User: The target is a DUF1090 domain-containing protein from Novacetimonas cocois.

Target sequence: MKIRAPFFCLAYLTITCSAIARAEDRFPDDVAVFVHDADICRYLSGEWDSSLPERRKDALTKEIGKKCGDIYERQKRIEEKYSKNQDVMMKLKSYDF

Starting nanobody, numbered sequentially along the chain: QVQLVESGGGLVQPGGSLRLSCAASRSIFGILFMGWYRQAPGKERESVASHLLGGATNYADSVKGRFTISRDNAKNTVYLQMNSLKPEDTAVYYCTTYNLKTREQSWGQGTQVTVSS

The predicted pose of the binder on its target:
């Protein structure tokens, strides 16, 4: 039997615990890639502050632009493709792009 | 560039609540940063609350747990819910946005909030 989900809780016994699959691990591959990138975009954007020194602000804005510049358009394409998949749609709506 | 209009300021007693609104003249999709700053007489302008691309929020320590930033994309509006107001919250409150694609920062003209007995 092939077990693809990671196991995380406990390994302090000789018997491995079942991994609890992460939500993105259960999605189609293209949705999982989007969720990964969306989480990165949310993380990077959370580092941005208008009061940062200009050099830091510019560098971070460039990185966010490179990673996230099309994130809203990607979200709409995934939503259109999976519009009948309620689990996917609920996950995508959790992002406020 | 985006035009920003703040509203909802006014006079309120300590412990009261106000909700500020910031209406944008264009869509607020793809905005990297939307935030509220305030400036009290004789003090420097300071960050109060911010909402960033993807939903992250940040708050000044002095307002954590009392203020909540939110947005309504259908109305192109960002809000600041201010609860448990204190006299030290008295200031002109400014809305600002930073657009990721255009790299423009825009500011509103400000709305006065006064907290006094």

All structures and outcomes here are computed predictions, plausible but not verified by measurement.

The first round swaps a residue in the binder's CDR2. Is the Leu53Gln variant predicted to be better, worse or tied?

Expert: Worse. Leu53 rests against the target's Phe97, and with glutamine the complex has no reliable modelled arrangement. A polar amide is probably a poor substitute for leucine beside that aromatic ring. The starting design remains the template, the best design so far.

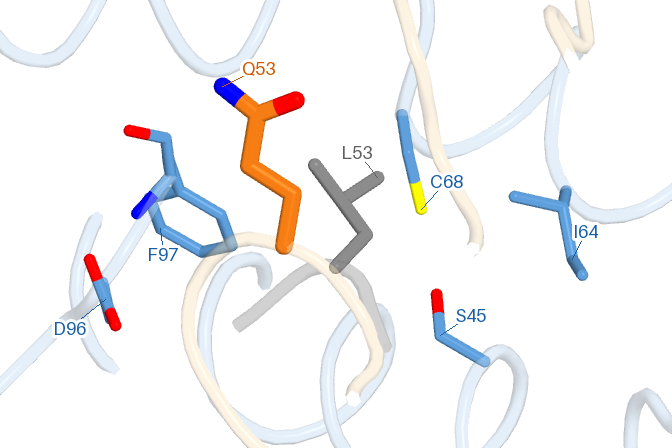
Leu53Gln laid onto the earlier pose near target Cys68 and Phe97, with the old side chain gray, the new one orange and target residues blue. Here and below, any dashes link polar atoms that lie close in one sampled model; some don't hold up in repeat predictions, and the text doesn't count them.

User: Is Leu52Val + Gly54His, both in CDR2, tolerated without loss of affinity?

Expert: No, predicted affinity drops. In the template, Leu52 lies against target Ser45 and Trp48, while Gly54 makes a backbone-to-backbone hydrogen bond with target Asp96. The variant finds no dependable pose. Valine may be too short or histidine awkward in the loop, but their effects cannot be separated. Neither is kept.

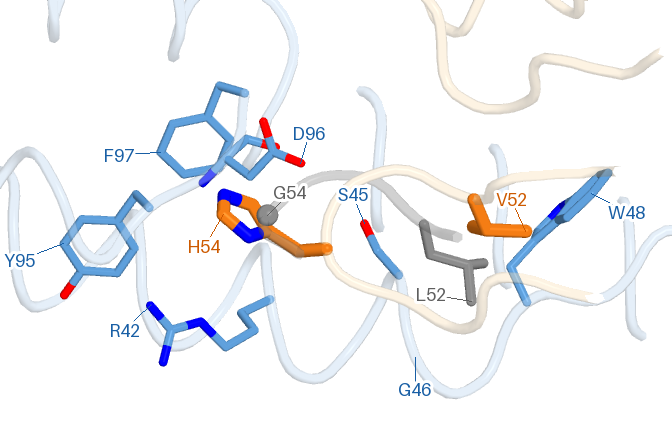
Leu52Val + Gly54His, with target Ser45, Trp48 and Asp96.

User: Could Leu53Asp + Leu100Asp weaken the interaction with the target?

Expert: Unlikely; it is predicted to stay similar, although the binder sits differently. Leu53 touches target Phe97, and Leu100 in CDR3 covers target Ile64 and Gly65. After the swaps, Asp53 has no lasting contact and Asp100 only grazes target Thr61. These contacts don't explain the tie, and the template stays.

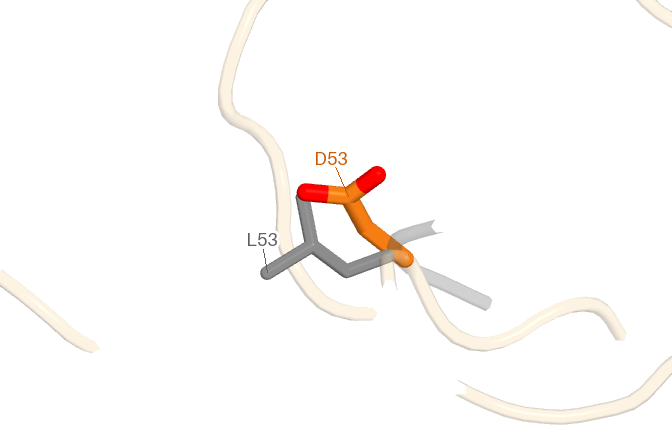
Leu53Asp, with the old binder laid onto the new pose and no target residue close enough to draw.

User: Is complex formation favoured or disfavoured by Leu53Asp alone?

Expert: Disfavoured, according to the prediction. Aspartate puts a charge where leucine meets target Phe97, and no convincing pose emerges. The previous tie may therefore depend on that variant's different pose. Leu53 stays.

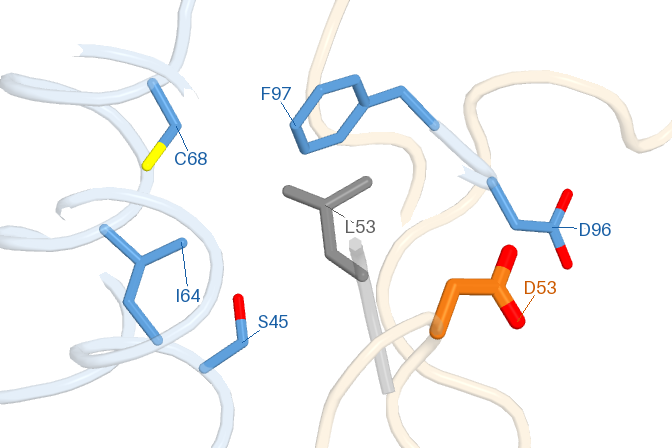
Leu53Asp, with target Ile64, Asp96 and Phe97.

User: Pick the word for the Gly54Ser variant's predicted binding: stronger or weaker?

Expert: Weaker. Gly54 bonds to target Asp96 through its backbone, and the serine variant cannot be placed with confidence. A small polar side chain may disturb that arrangement while offering little in return. The template is unchanged.

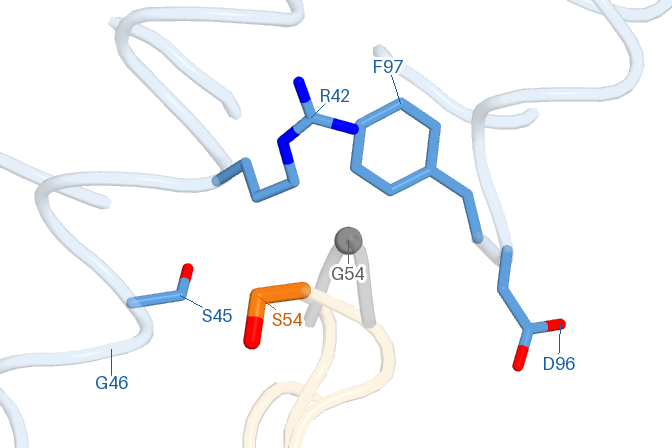
Gly54Ser, with target Arg42, Asp96 and Phe97.

User: How would you tag Leu53Pro: better, worse or tie?

Expert: Worse, by prediction, with no settled pose to replace leucine's contact with target Phe97. Proline is nonpolar, but it is shorter and restricts the backbone, so this site seems to need leucine's shape as well as its greasiness. The swap is dropped.

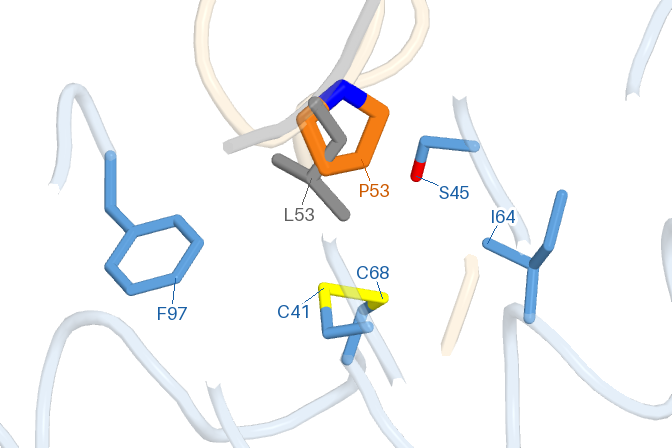
Leu53Pro, with target Cys41, Cys68 and Phe97.

User: Does CDR1 tolerate Phe29Leu without loss of affinity?

Expert: Yes, and predicted affinity even improves. Both side chains lean on target Tyr72, and the new contacts appear elsewhere: binder Leu52 reaches target Gly46, and binder Leu53 reaches target Cys41 and Cys68. The smaller residue may let CDR2 settle closer to the target's helices. This becomes the template.

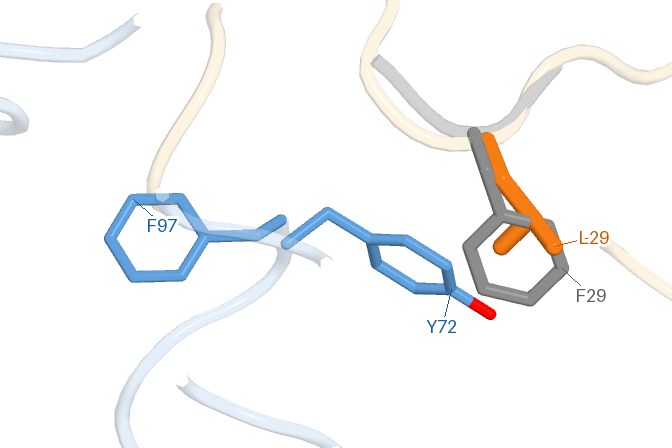
Phe29Leu, with target Tyr72 and Phe97.

User: Could Gln105Arg, in CDR3, weaken the interaction?

Expert: Yes, it likely weakens it a great deal. Gln105 only brushes target Ser50, yet the arginine variant has no trustworthy pose. Target Lys57 is nearby, so repulsion between positive charges is a plausible cause. The template keeps its glutamine.

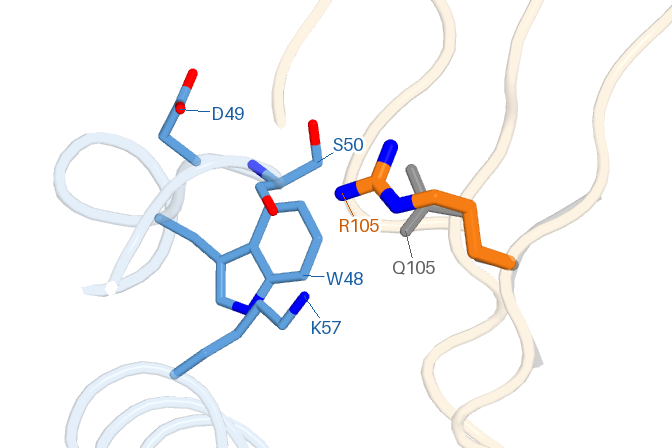
Gln105Arg laid onto the earlier pose, with target Asp49, Ser50 and Lys57.

User: Does Phe33Val, in CDR1, favour or disfavour complex formation?

Expert: The prediction strongly disfavours it. Phe33 sits against target Trp48, and with valine the binder loses any well-defined placement. Valine is short and branches next to the backbone, so it probably cannot reach far enough across the tryptophan. It is not carried forward.

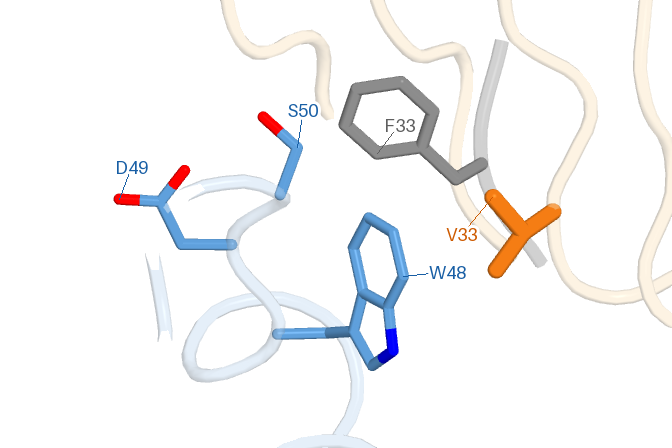
Phe33Val, with target Trp48, Asp49 and Ser50.

User: And for Phe33His, is binding stronger or weaker?

Expert: Stronger, as modelled. Histidine keeps the contact with target Trp48. Its smaller, more polar ring may suit a spot bordered by target Asp49 and Ser50, though no new bond appears to account for the gain. His33 enters the template.

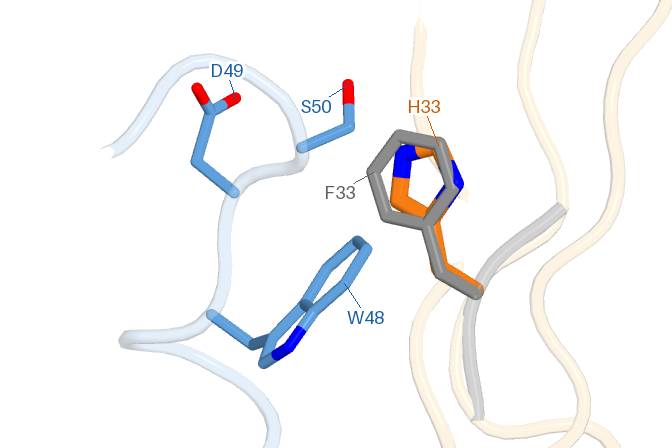
Phe33His, with target Trp48, Asp49 and Ser50.

User: Which tag fits Gly54Met: better, worse or tie?

Expert: Better, in the prediction, and the pose shifts. Where glycine offers a backbone bond to target Asp96, methionine nestles among target Ala38, Arg42, Ile71, Tyr72 and Tyr95, and its backbone hydrogen-bonds to Arg42 and Tyr72. Its long, flexible, nonpolar chain seems to fill a pocket that serine could not.

The rest of CDR2 adjusts. Binder Leu53 leaves target Phe97 and gains packing and a backbone hydrogen bond with target Ser45, while binder Gly55 pairs with the backbone of target Tyr95. Binder His51 loses its bond to target Asp96, and binder Leu52 loses target Gly46. This is the new template.

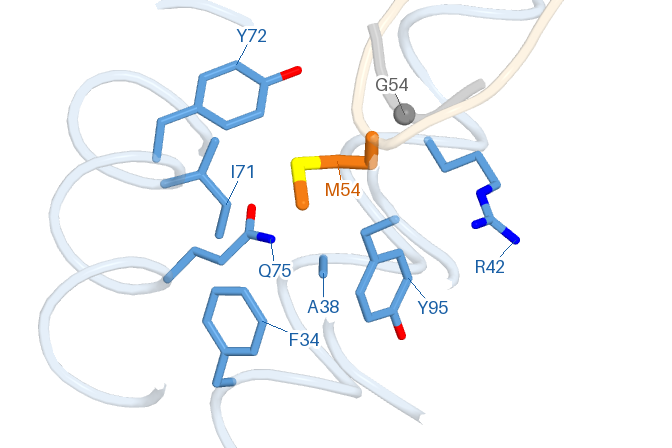
Gly54Met, with target Ala38, Arg42, Ile71, Tyr72 and Tyr95.

User: Is His33Leu + Gln105Glu tolerated with no cost in affinity?

Expert: Yes, and affinity is expected to rise. His33 by now touches target Ser45 and Trp48, and leucine keeps only Trp48. Gln105 has no persistent partner, whereas glutamate forms a hydrogen bond to target Ser50 and a salt bridge with target Lys57. Binder Tyr37, in the framework, trades its earlier Ser50 bond for bonds to target Asp49 and the Ser50 backbone, and binder Leu52 regains target Gly46.

The salt bridge fits the charge explanation for arginine's poor showing, but neither swap can be credited alone. Both join the template.

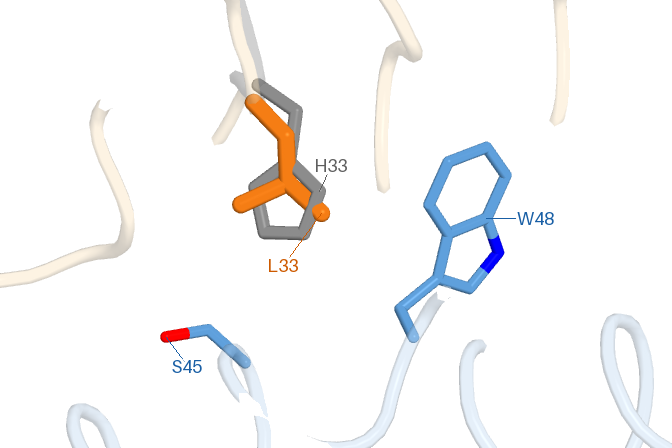
His33Leu, with target Ser45 and Trp48.

User: Might Leu53Phe weaken the interaction?

Expert: Yes, it is predicted to weaken it sharply. In this template, Leu53 fits against target Cys41, Ser45 and Cys68, with its backbone bonded to Ser45. Phenylalanine leaves no credible pose, probably because the rigid ring is too bulky for that space. Leucine is retained.

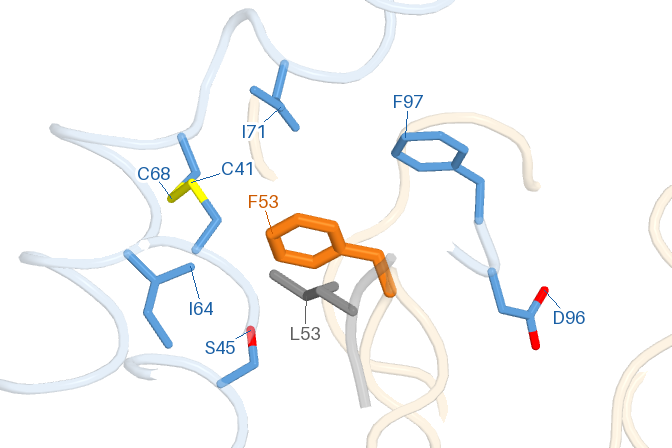
Leu53Phe, with target Cys41, Ser45 and Cys68.

User: Is the complex favoured or disfavoured by Ile31Phe + Tyr98Phe?

Expert: Favoured, computationally. In CDR1, Ile31 touches target Gly69 and Tyr72, while phenylalanine spreads over target Ile64, Gly65, Cys68 and Gly69. Glycines leave a helix surface open, which may suit a flat ring. In CDR3, Phe98 keeps tyrosine's packing with target Trp48 and Thr61 but gives up the hydrogen bond to Thr61.

Binder Leu53 also gains target Tyr72, and binder Leu100 loses target Thr61. The pair goes into the template, with each swap's share unknown.

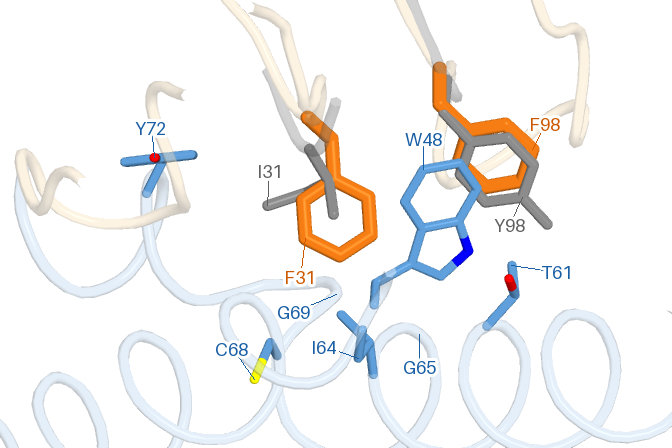
Ile31Phe + Tyr98Phe, with target Trp48, Thr61, Ile64, Gly65, Cys68 and Gly69.

User: Stronger or weaker binding for Asn58Ser, in CDR2?

Expert: Neither; the predictions are about equal. Asn58 just skims target Gly46, and serine makes no consistent contact, so this position appears to contribute little. The template stays as it is.

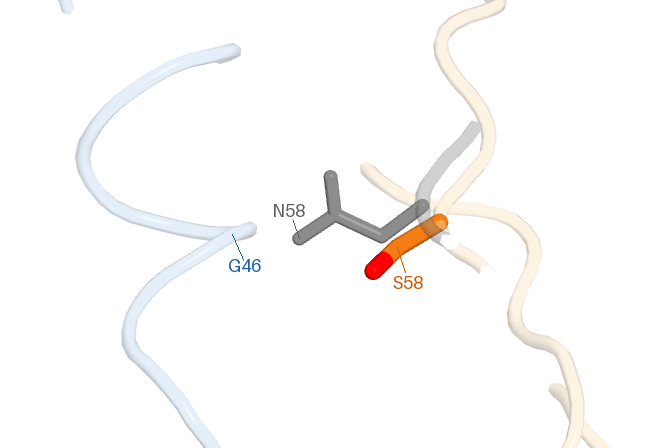
Asn58Ser, with target Gly46.

User: Tag Phe31Tyr as better, worse or tie.

Expert: It is predicted to be worse. Phe31 covers target Ile64, Gly65, Cys68 and Gly69, but tyrosine holds none of them steadily, though binder Leu53 picks up Cys68. The added hydroxyl may lack room or a bonding partner, pushing the ring off the helix. Phe31 stays.

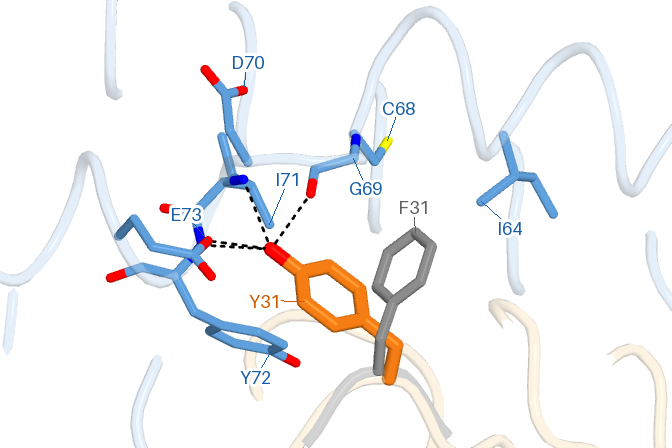
Phe31Tyr, with target Ile64, Cys68, Gly69 and Tyr72.

User: Can Leu52Asn be tolerated without losing affinity?

Expert: No, the predicted loss is large. Leu52 lies against target Ser45 and Gly46. Asparagine still touches Ser45 and even hydrogen-bonds to its backbone, but the Gly46 contact goes, and binder Phe31 loses target Ile64, Gly65 and Cys68. Leucine's nonpolar bulk may help seat both loops, which one extra bond does not make up for. The swap is discarded.

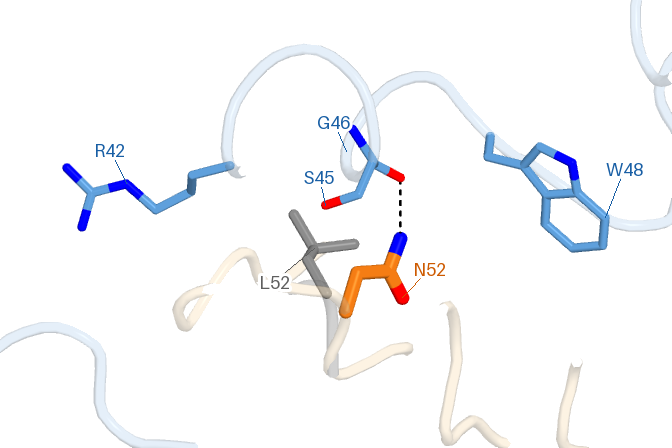
Leu52Asn, with target Ser45, Gly46 and Trp48.

User: Which design is best overall, and what does this target want from a binder?

Expert: The best carries Phe29Leu + Ile31Phe + Phe33Leu + Gly54Met + Tyr98Phe + Gln105Glu. It is predicted to bind far better than the start, with a confidently modelled interface.

Final sequence: QVQLVESGGGLVQPGGSLRLSCAASRSILGFLLMGWYRQAPGKERESVASHLLMGATNYADSVKGRFTISRDNAKNTVYLQMNSLKPEDTAVYYCTTFNLKTREESWGQGTQVTVSS

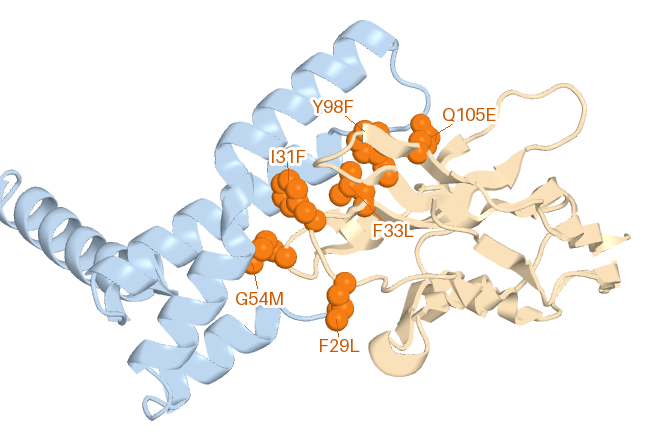
The whole final complex, with the target pale blue, the binder pale orange and side chains that differ from the start as orange spheres.

The predictions favour a nonpolar CDR2 core. Binder Leu52 lies on target Ser45 and Gly46, Leu53 on target Cys41, Ser45 and Tyr72, and Met54 in the pocket bounded by target Ala38, Arg42, Ile71, Tyr72 and Tyr95. Backbone hydrogen bonds from binder positions 53 to 55 secure this loop.

Around it, they favour binder Phe31 flat against the target helix from Ile64 to Gly69, and leucine over phenylalanine at binder position 29. Target Trp48 is covered by binder Phe98 and by position 33, where leucine or histidine serves. Polar contacts line the edge: binder Tyr37 bonds to target Asp49 and Ser50, binder Glu105 pairs with target Lys57, and binder Arg103 pairs with target Asp58.

In the binder, the predictions argue against arginine at 105, valine at 33, tyrosine at 31, asparagine at 52 and serine at 54. Position 53 looks especially particular, since every lone replacement of its leucine, whether polar, charged, rigid or larger, is predicted to weaken binding.